Researcher: The starting design is a nanobody against a BolA family transcriptional regulator.

Target sequence: MNADTIRELIQSGLPGADVRVLGDDGAHFEAVVIAPQFTGRSLVQRHQQVYACLGERMRAEIHALQLRTLSPEEVHKPS

Starting design: QVQLVESGGGLVQPGGSLRLSCAASGFLLDIRRNYWVRQAPGKGPEWLSHMSLSGSRIKYTDSVKGRFTISRDNAKNTLYLQMNSLKPDDTAVYYCVADDFFRPGFYYWGQGTQVTVSS

How does it sit?

Modeller: Its three CDR loops lie on the target's strands. Counting sequentially along each chain, binder D30 and D99 form salt bridges with target R68 and R20. Binder serines 52, 54 and 56 hydrogen-bond to target E30, while binder I31, L53 and F101 cover a patch including target L22, V32 and I34. All structures and binding changes here are computed predictions, not measurements.

Researcher: Trial 1 changes the binder from S to R at position 52 and D to Q at 100. The serine bonds to target E30; the aspartate grazes target R20. Is binding improved?

Modeller: No, predicted binding declines sharply, and no reliable pose emerges. Arginine may be too bulky for the serine's place, though either mutation could be responsible.

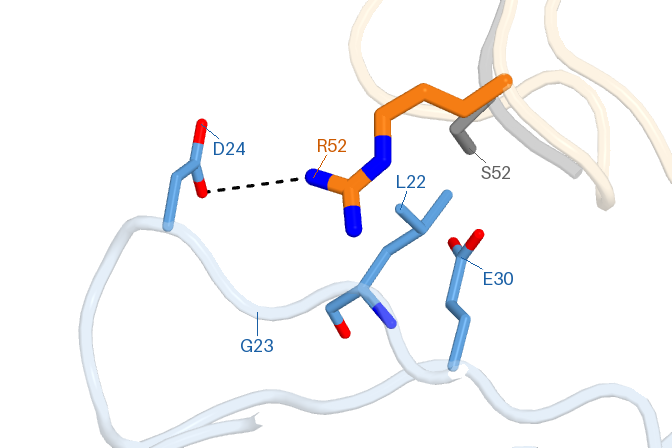
S to R at 52 near target L22 and E30, with the old side chain gray, the new one orange and target residues blue. Here and below, any dashes link polar atoms that lie close in one sampled model; only those that persist from model to model count as bonds in the text.

Researcher: Trial 2 is G to R at 26, which has no steady contact, and F to Y at 101, which rests on target D18, R20, V32 and I34. A step backward?

Modeller: Yes, modelled binding worsens, with no dependable pose. A hydroxyl may suit that partly greasy patch poorly.

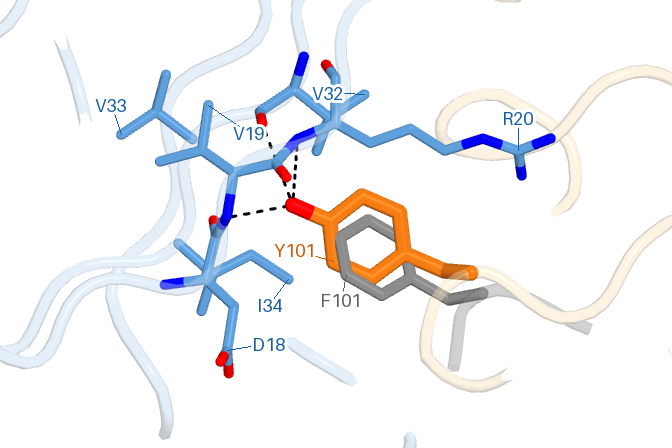
F to Y at 101 near target D18, R20, V32 and I34.

Researcher: Trial 3 is D to N at 30, the partner of target R68, and F to L at 102, which lies against target D18. Would you expect that to help?

Modeller: No, it should hinder engagement. The pose is uncertain, but asparagine lacks the charge for a salt bridge.

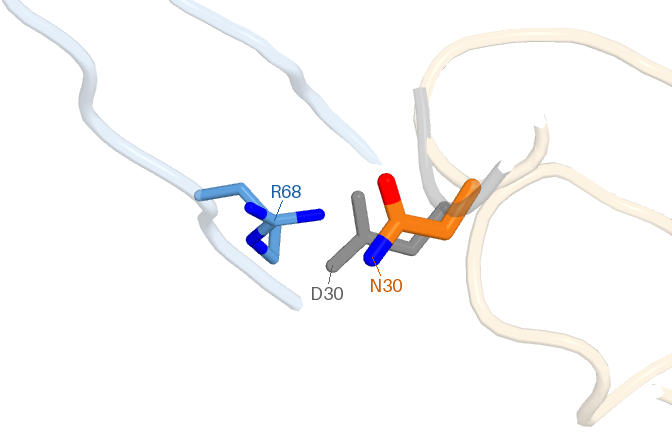
D to N at 30 beside target R68.

Researcher: Trial 4 is D to S at 30 and D to T at 99, the partners of target R68 and R20. How would you classify the effect?

Modeller: Predicted binding is greatly decreased, without a trustworthy pose. Removing both charges facing those arginines is a plausible cause.

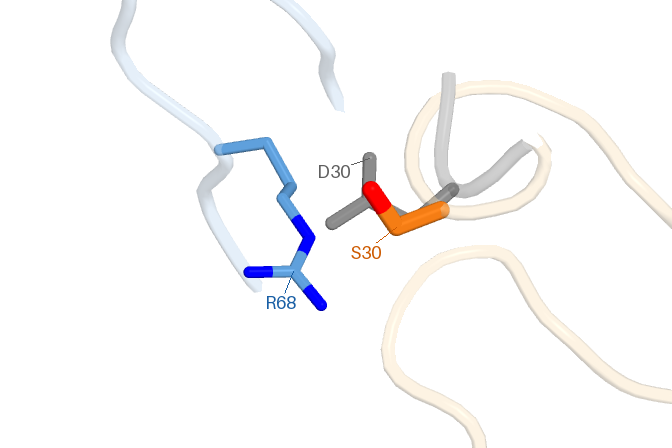
D to S at 30 beside target R68.

Researcher: Trial 5 is D to G at 30 and S to E at 52, which contact target R68 and E30 respectively. Does it improve on the parent?

Modeller: No, computed binding declines and the placement is unresolved. Glycine cannot form the salt bridge, and glutamate may repel target E30.

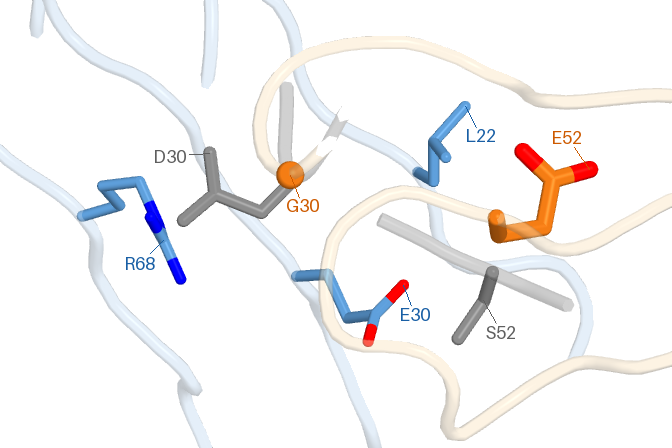
D to G at 30 and S to E at 52, with target L22, E30 and R68.

Researcher: Trial 6 is S to G at 52, bonded to target E30, and I to K at 58, which has no lasting contact. Is that a setback?

Modeller: Yes, binding is predicted to worsen, again without a clear pose. Losing the serine hydroxyl may matter. The starting design remains the parent.

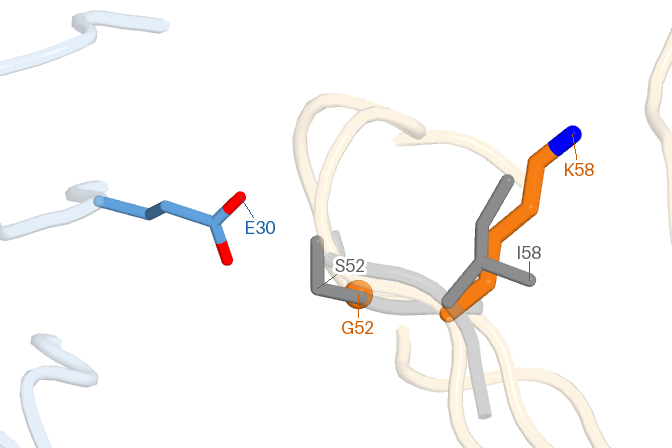
S to G at 52 and I to K at 58, with target E30.

Researcher: Trial 7 is G to Q at 26, clear of the target, and L to F at 53, whose side chain meets target R20 and L22 and whose backbone bonds to target E30. Should that help?

Modeller: Yes, it should help, and this becomes the parent. F53 keeps those contacts and reaches target V32. Binder F101 adds target V19, though binder I31 loses a backbone bond to target R20. Q26 makes no steady contact, so the ring's wider coverage is the likelier explanation, although it isn't isolated.

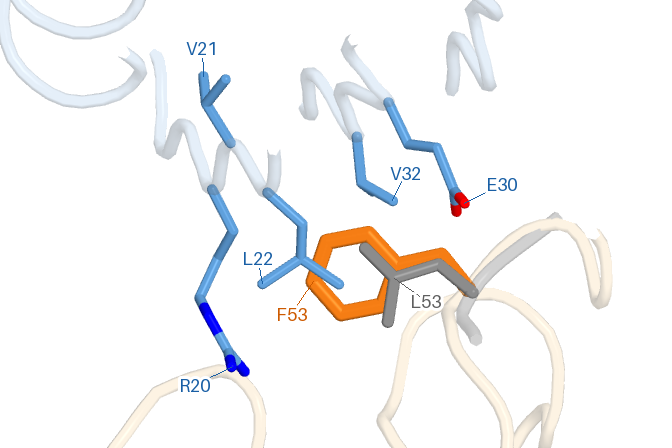
L to F at 53 among target R20, L22, E30 and V32.

Researcher: Trial 8 is Q to V at 26, still without a partner, and R to W at 33, which leans on target L22. Increased, decreased or unchanged?

Modeller: Greatly increased in the prediction, and both mutations carry forward. W33 stays on target L22, while V26 brushes target H76. Binder R57 trades salt bridges with target D24 and D25 for one with E30, and settles against L22. Tryptophan may offer a better hydrophobic surface while removing a positive charge near target R20, but the mutations share the credit.

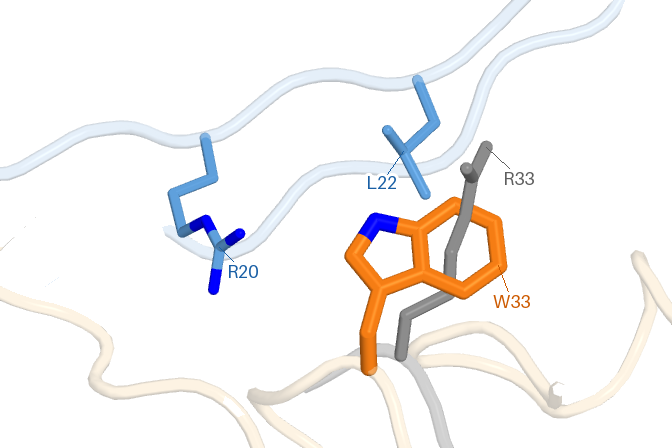
R to W at 33 beside target R20 and L22.

Researcher: Trial 9 is F to W at 53, covering target R20, L22, E30 and V32, and F to I at 102, now against target D18 and I34. Is binding better?

Modeller: No, it is predicted to fall steeply. W53 adds target V21, but I102 hardly reaches D18, and binder R57 stops packing against target E30. The larger ring may disturb its neighbours while isoleucine leaves a gap.

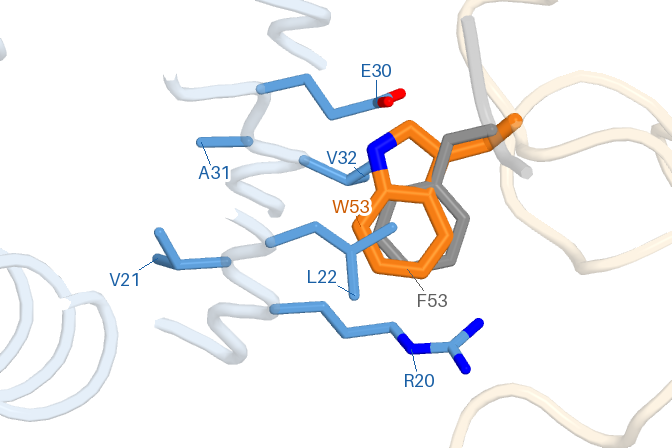
F to W at 53 among target R20, V21, L22, E30 and V32.

Researcher: Trial 10 is F to L at 27, which skims target V75, and R to Y at 57, which contacts target L22, E30 and the H28 backbone. A step backward?

Modeller: Yes, a large one in the model. The binder docks differently, with Y57 against target G16, D18, P36 and P72, and L27 out of steady contact. The arginine may have helped fix the orientation.

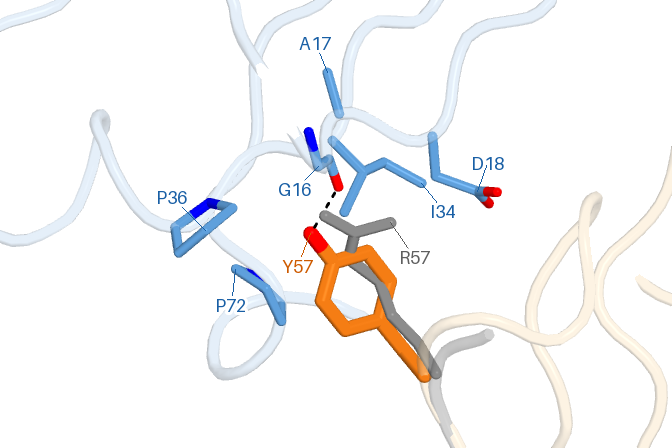
R to Y at 57 near target G16, D18, P36 and P72, with the old binder laid onto the new pose.

Researcher: Trial 11 is I to Y at 31, resting on target V32, and F to Y at 53, on the patch around target L22. Would that aid engagement?

Modeller: No, it should hinder it considerably. Y31 additionally reaches target I34, L70 and V75, and Y53 keeps the old contacts, but binder D99 loses its salt bridge to target R20. The extra bulk may shift the loops at that pair's expense.

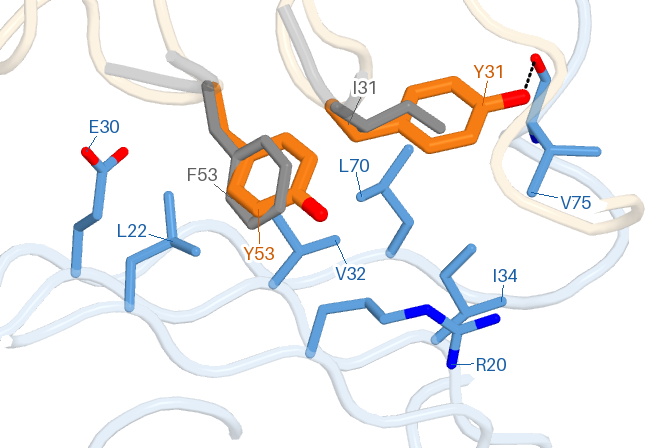
I to Y at 31 and F to Y at 53, with target R20, L22, V32, I34 and V75.

Researcher: Trial 12 is S to R at 56, bonded to target E30, and F to K at 102, against target D18 and I34. How does it rate?

Modeller: Essentially unchanged in the prediction, so the parent stays. R56 hydrogen-bonds to target Q66 instead, and K102 forms a salt bridge with target D18. The new polar contacts may roughly repay those lost.

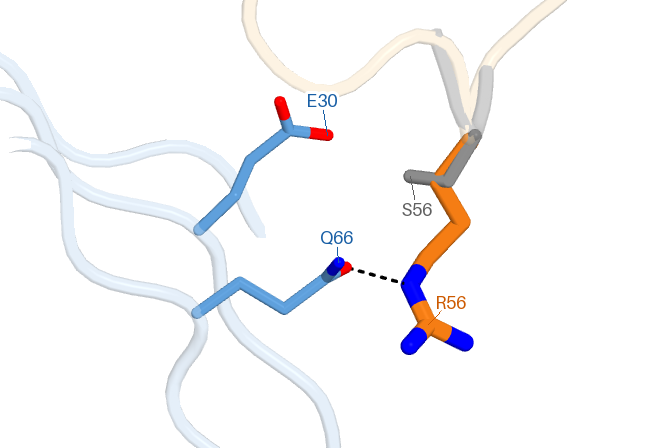
S to R at 56 beside target E30 and Q66.

Researcher: Trial 13 is S to R at 52 and R to I at 57, both partners of target E30. Any improvement?

Modeller: No, computed binding drops heavily, with no credible pose. Arginine at 52 apparently cannot stand in for the one removed from 57.

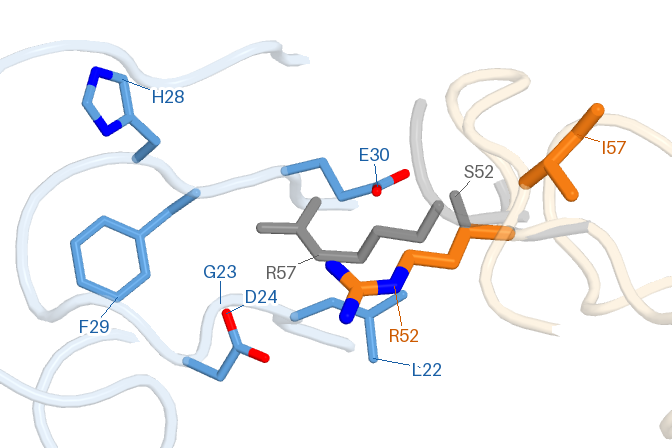
S to R at 52 and R to I at 57 near target L22, H28 and E30, with the variant laid onto the earlier pose.

Researcher: Trial 14 is F to Y at 27, just touching target V75, and D to S at 30, paired with target R68. Does that set the binder back?

Modeller: Yes, modelled binding worsens greatly. Y27 packs against target V75 and H76, and S30 hydrogen-bonds to R68. That neutral bond is probably a poor substitute for the salt bridge.

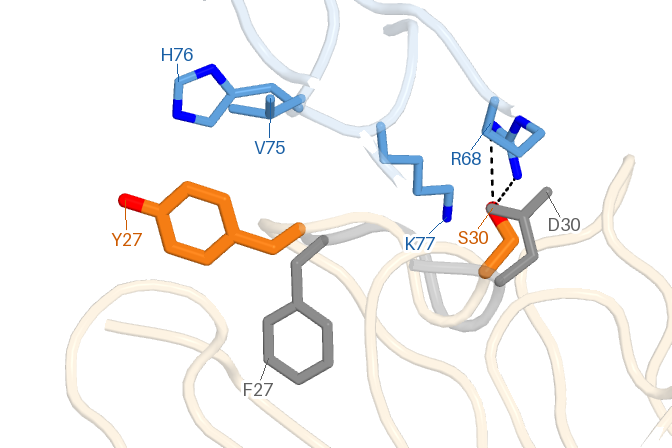
F to Y at 27 and D to S at 30, with target R68, V75 and H76.

Researcher: Trial 15 is F to D at 53 and F to H at 101, the rings flanking target R20 and V32. Would you expect a benefit?

Modeller: No, engagement should suffer badly, and no convincing pose appears. Polar replacements probably cover the hydrophobic patch poorly, and aspartate would lie near the acidic target E30.

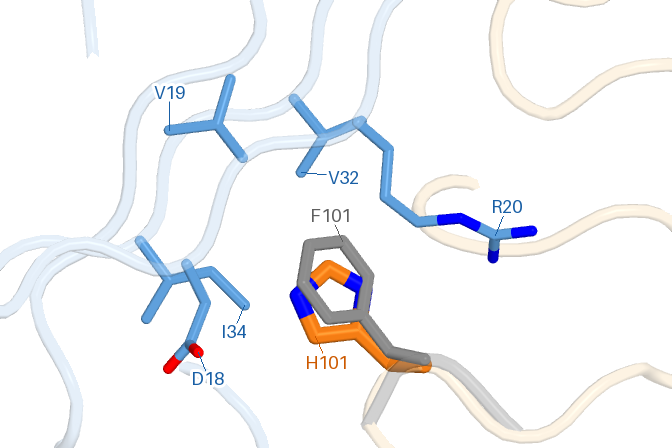
F to H at 101 near target D18, R20, V32 and I34, with the variant laid onto the earlier pose.

Researcher: Trial 16 is R to N at 32, which grazes target R20, and F to I at 102, against target D18 and I34. Which way does binding move?

Modeller: It decreases in the prediction. N32 hydrogen-bonds to target R20, but I102 loses I34 and scarcely meets D18. Unlike lysine, isoleucine offers no charge pairing to offset the lost packing, which may explain the drop.

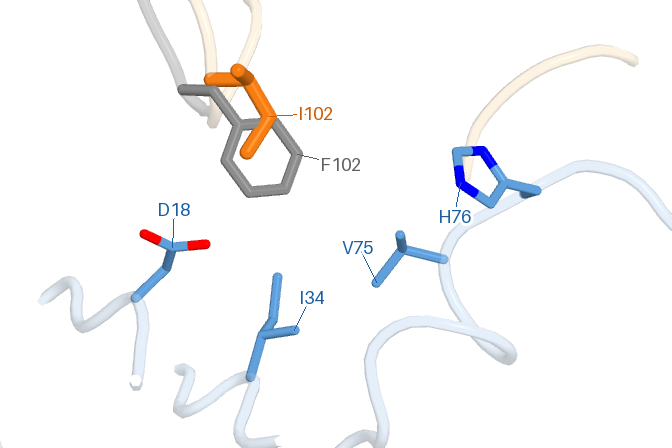
F to I at 102 near target D18 and I34.

Researcher: Trial 17 is S to K at 52, bonded to target E30, and F to R at 102, on target D18 and I34. Does it beat the parent?

Modeller: No, predicted binding declines markedly. R102 pairs with target D18, but K52 lies against target L22 without bonding to E30, and binder F53 loses its backbone bond there. A similar charge at 102 was tolerated in trial 12, so I suspect position 52.

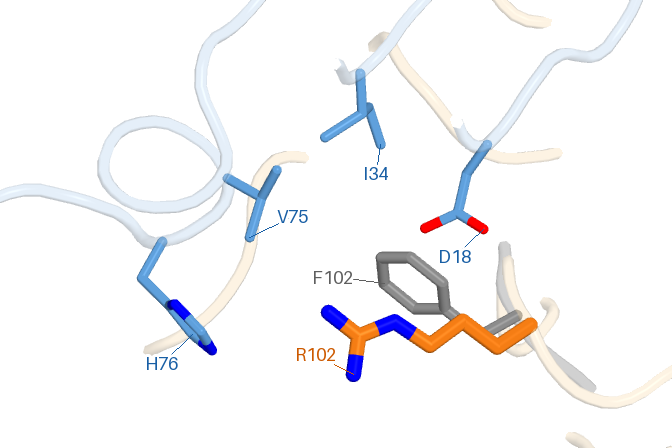
F to R at 102 near target D18 and I34.

Researcher: Trial 18 is F to W at 27, at the edge of target V75, and S to T at 52, bonded to target E30. A step backward?

Modeller: Yes, the predicted loss is large. W27 only brushes target V75 and H76. T52 keeps the bond and touches target L22, while binder R57 stops packing against L22 and E30. Even one added methyl may crowd this spot, though the tryptophan could contribute.

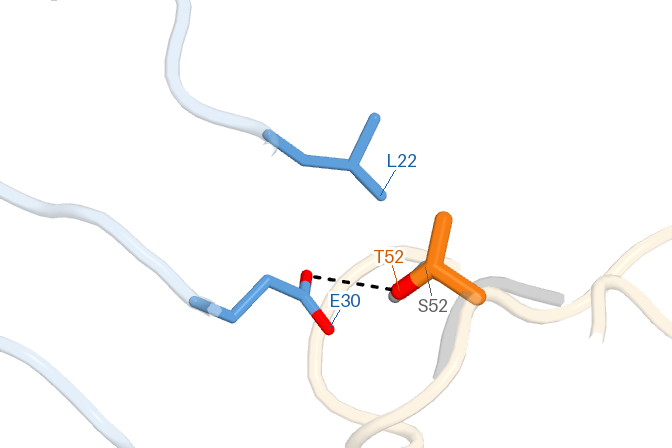
S to T at 52 beside target L22 and E30.

Researcher: Trial 19 is F to L at 53, over target R20, L22, E30 and V32, and F to M at 101, over target D18, R20, V32 and I34. Should that help?

Modeller: No, it should hinder engagement severely. L53 keeps most contacts, but M101 retains only target I34. Flat rings probably span this surface better than aliphatic chains.

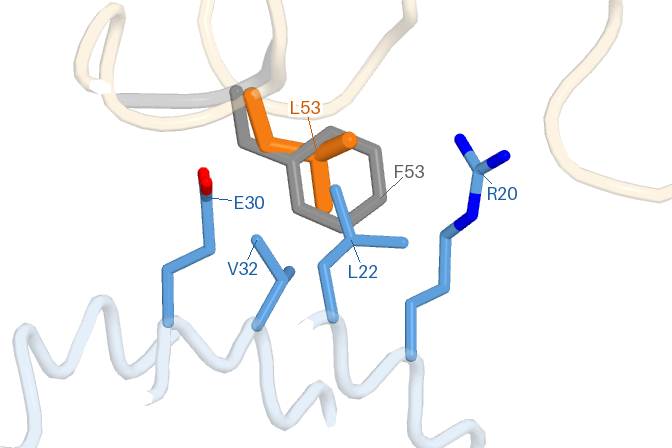
F to L at 53 among target R20, L22, E30 and V32.

Researcher: Which design comes out best?

Modeller: The one from trial 8, carrying G to V at 26, R to W at 33 and L to F at 53. It is predicted to bind far better than the start, with moderate confidence in the interface.

Final design: QVQLVESGGGLVQPGGSLRLSCAASVFLLDIRWNYWVRQAPGKGPEWLSHMSFSGSRIKYTDSVKGRFTISRDNAKNTLYLQMNSLKPDDTAVYYCVADDFFRPGFYYWGQGTQVTVSS

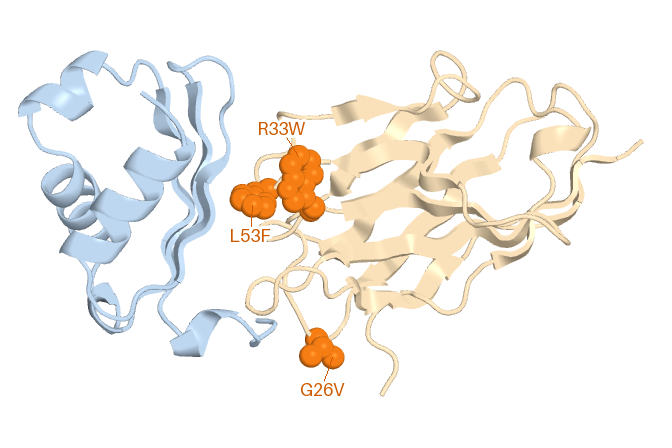
The final complex, with the target pale blue, the binder pale orange and side chains that differ from the start as orange spheres.

Researcher: What does this target want from a binder?

Modeller: The predictions favor hydrophobic cover for target L22, V32 and I34: phenylalanine at binder positions 53 and 101, tryptophan at 33 and isoleucine at 31. Around that, they favor aspartates at 30 and 99 facing target R68 and R20, and serines at 52 and 54 with arginine at 57 gathered around target E30. Positions 56 and 102 look more forgiving, having accepted arginine and lysine together.

They disfavor neutralizing those aspartates, replacing S52 or R57, and making the central phenylalanines larger, smaller or more polar. Extra contacts don't reliably help when existing ones are disturbed. Because every trial pairs two mutations, these preferences for single positions remain inferences.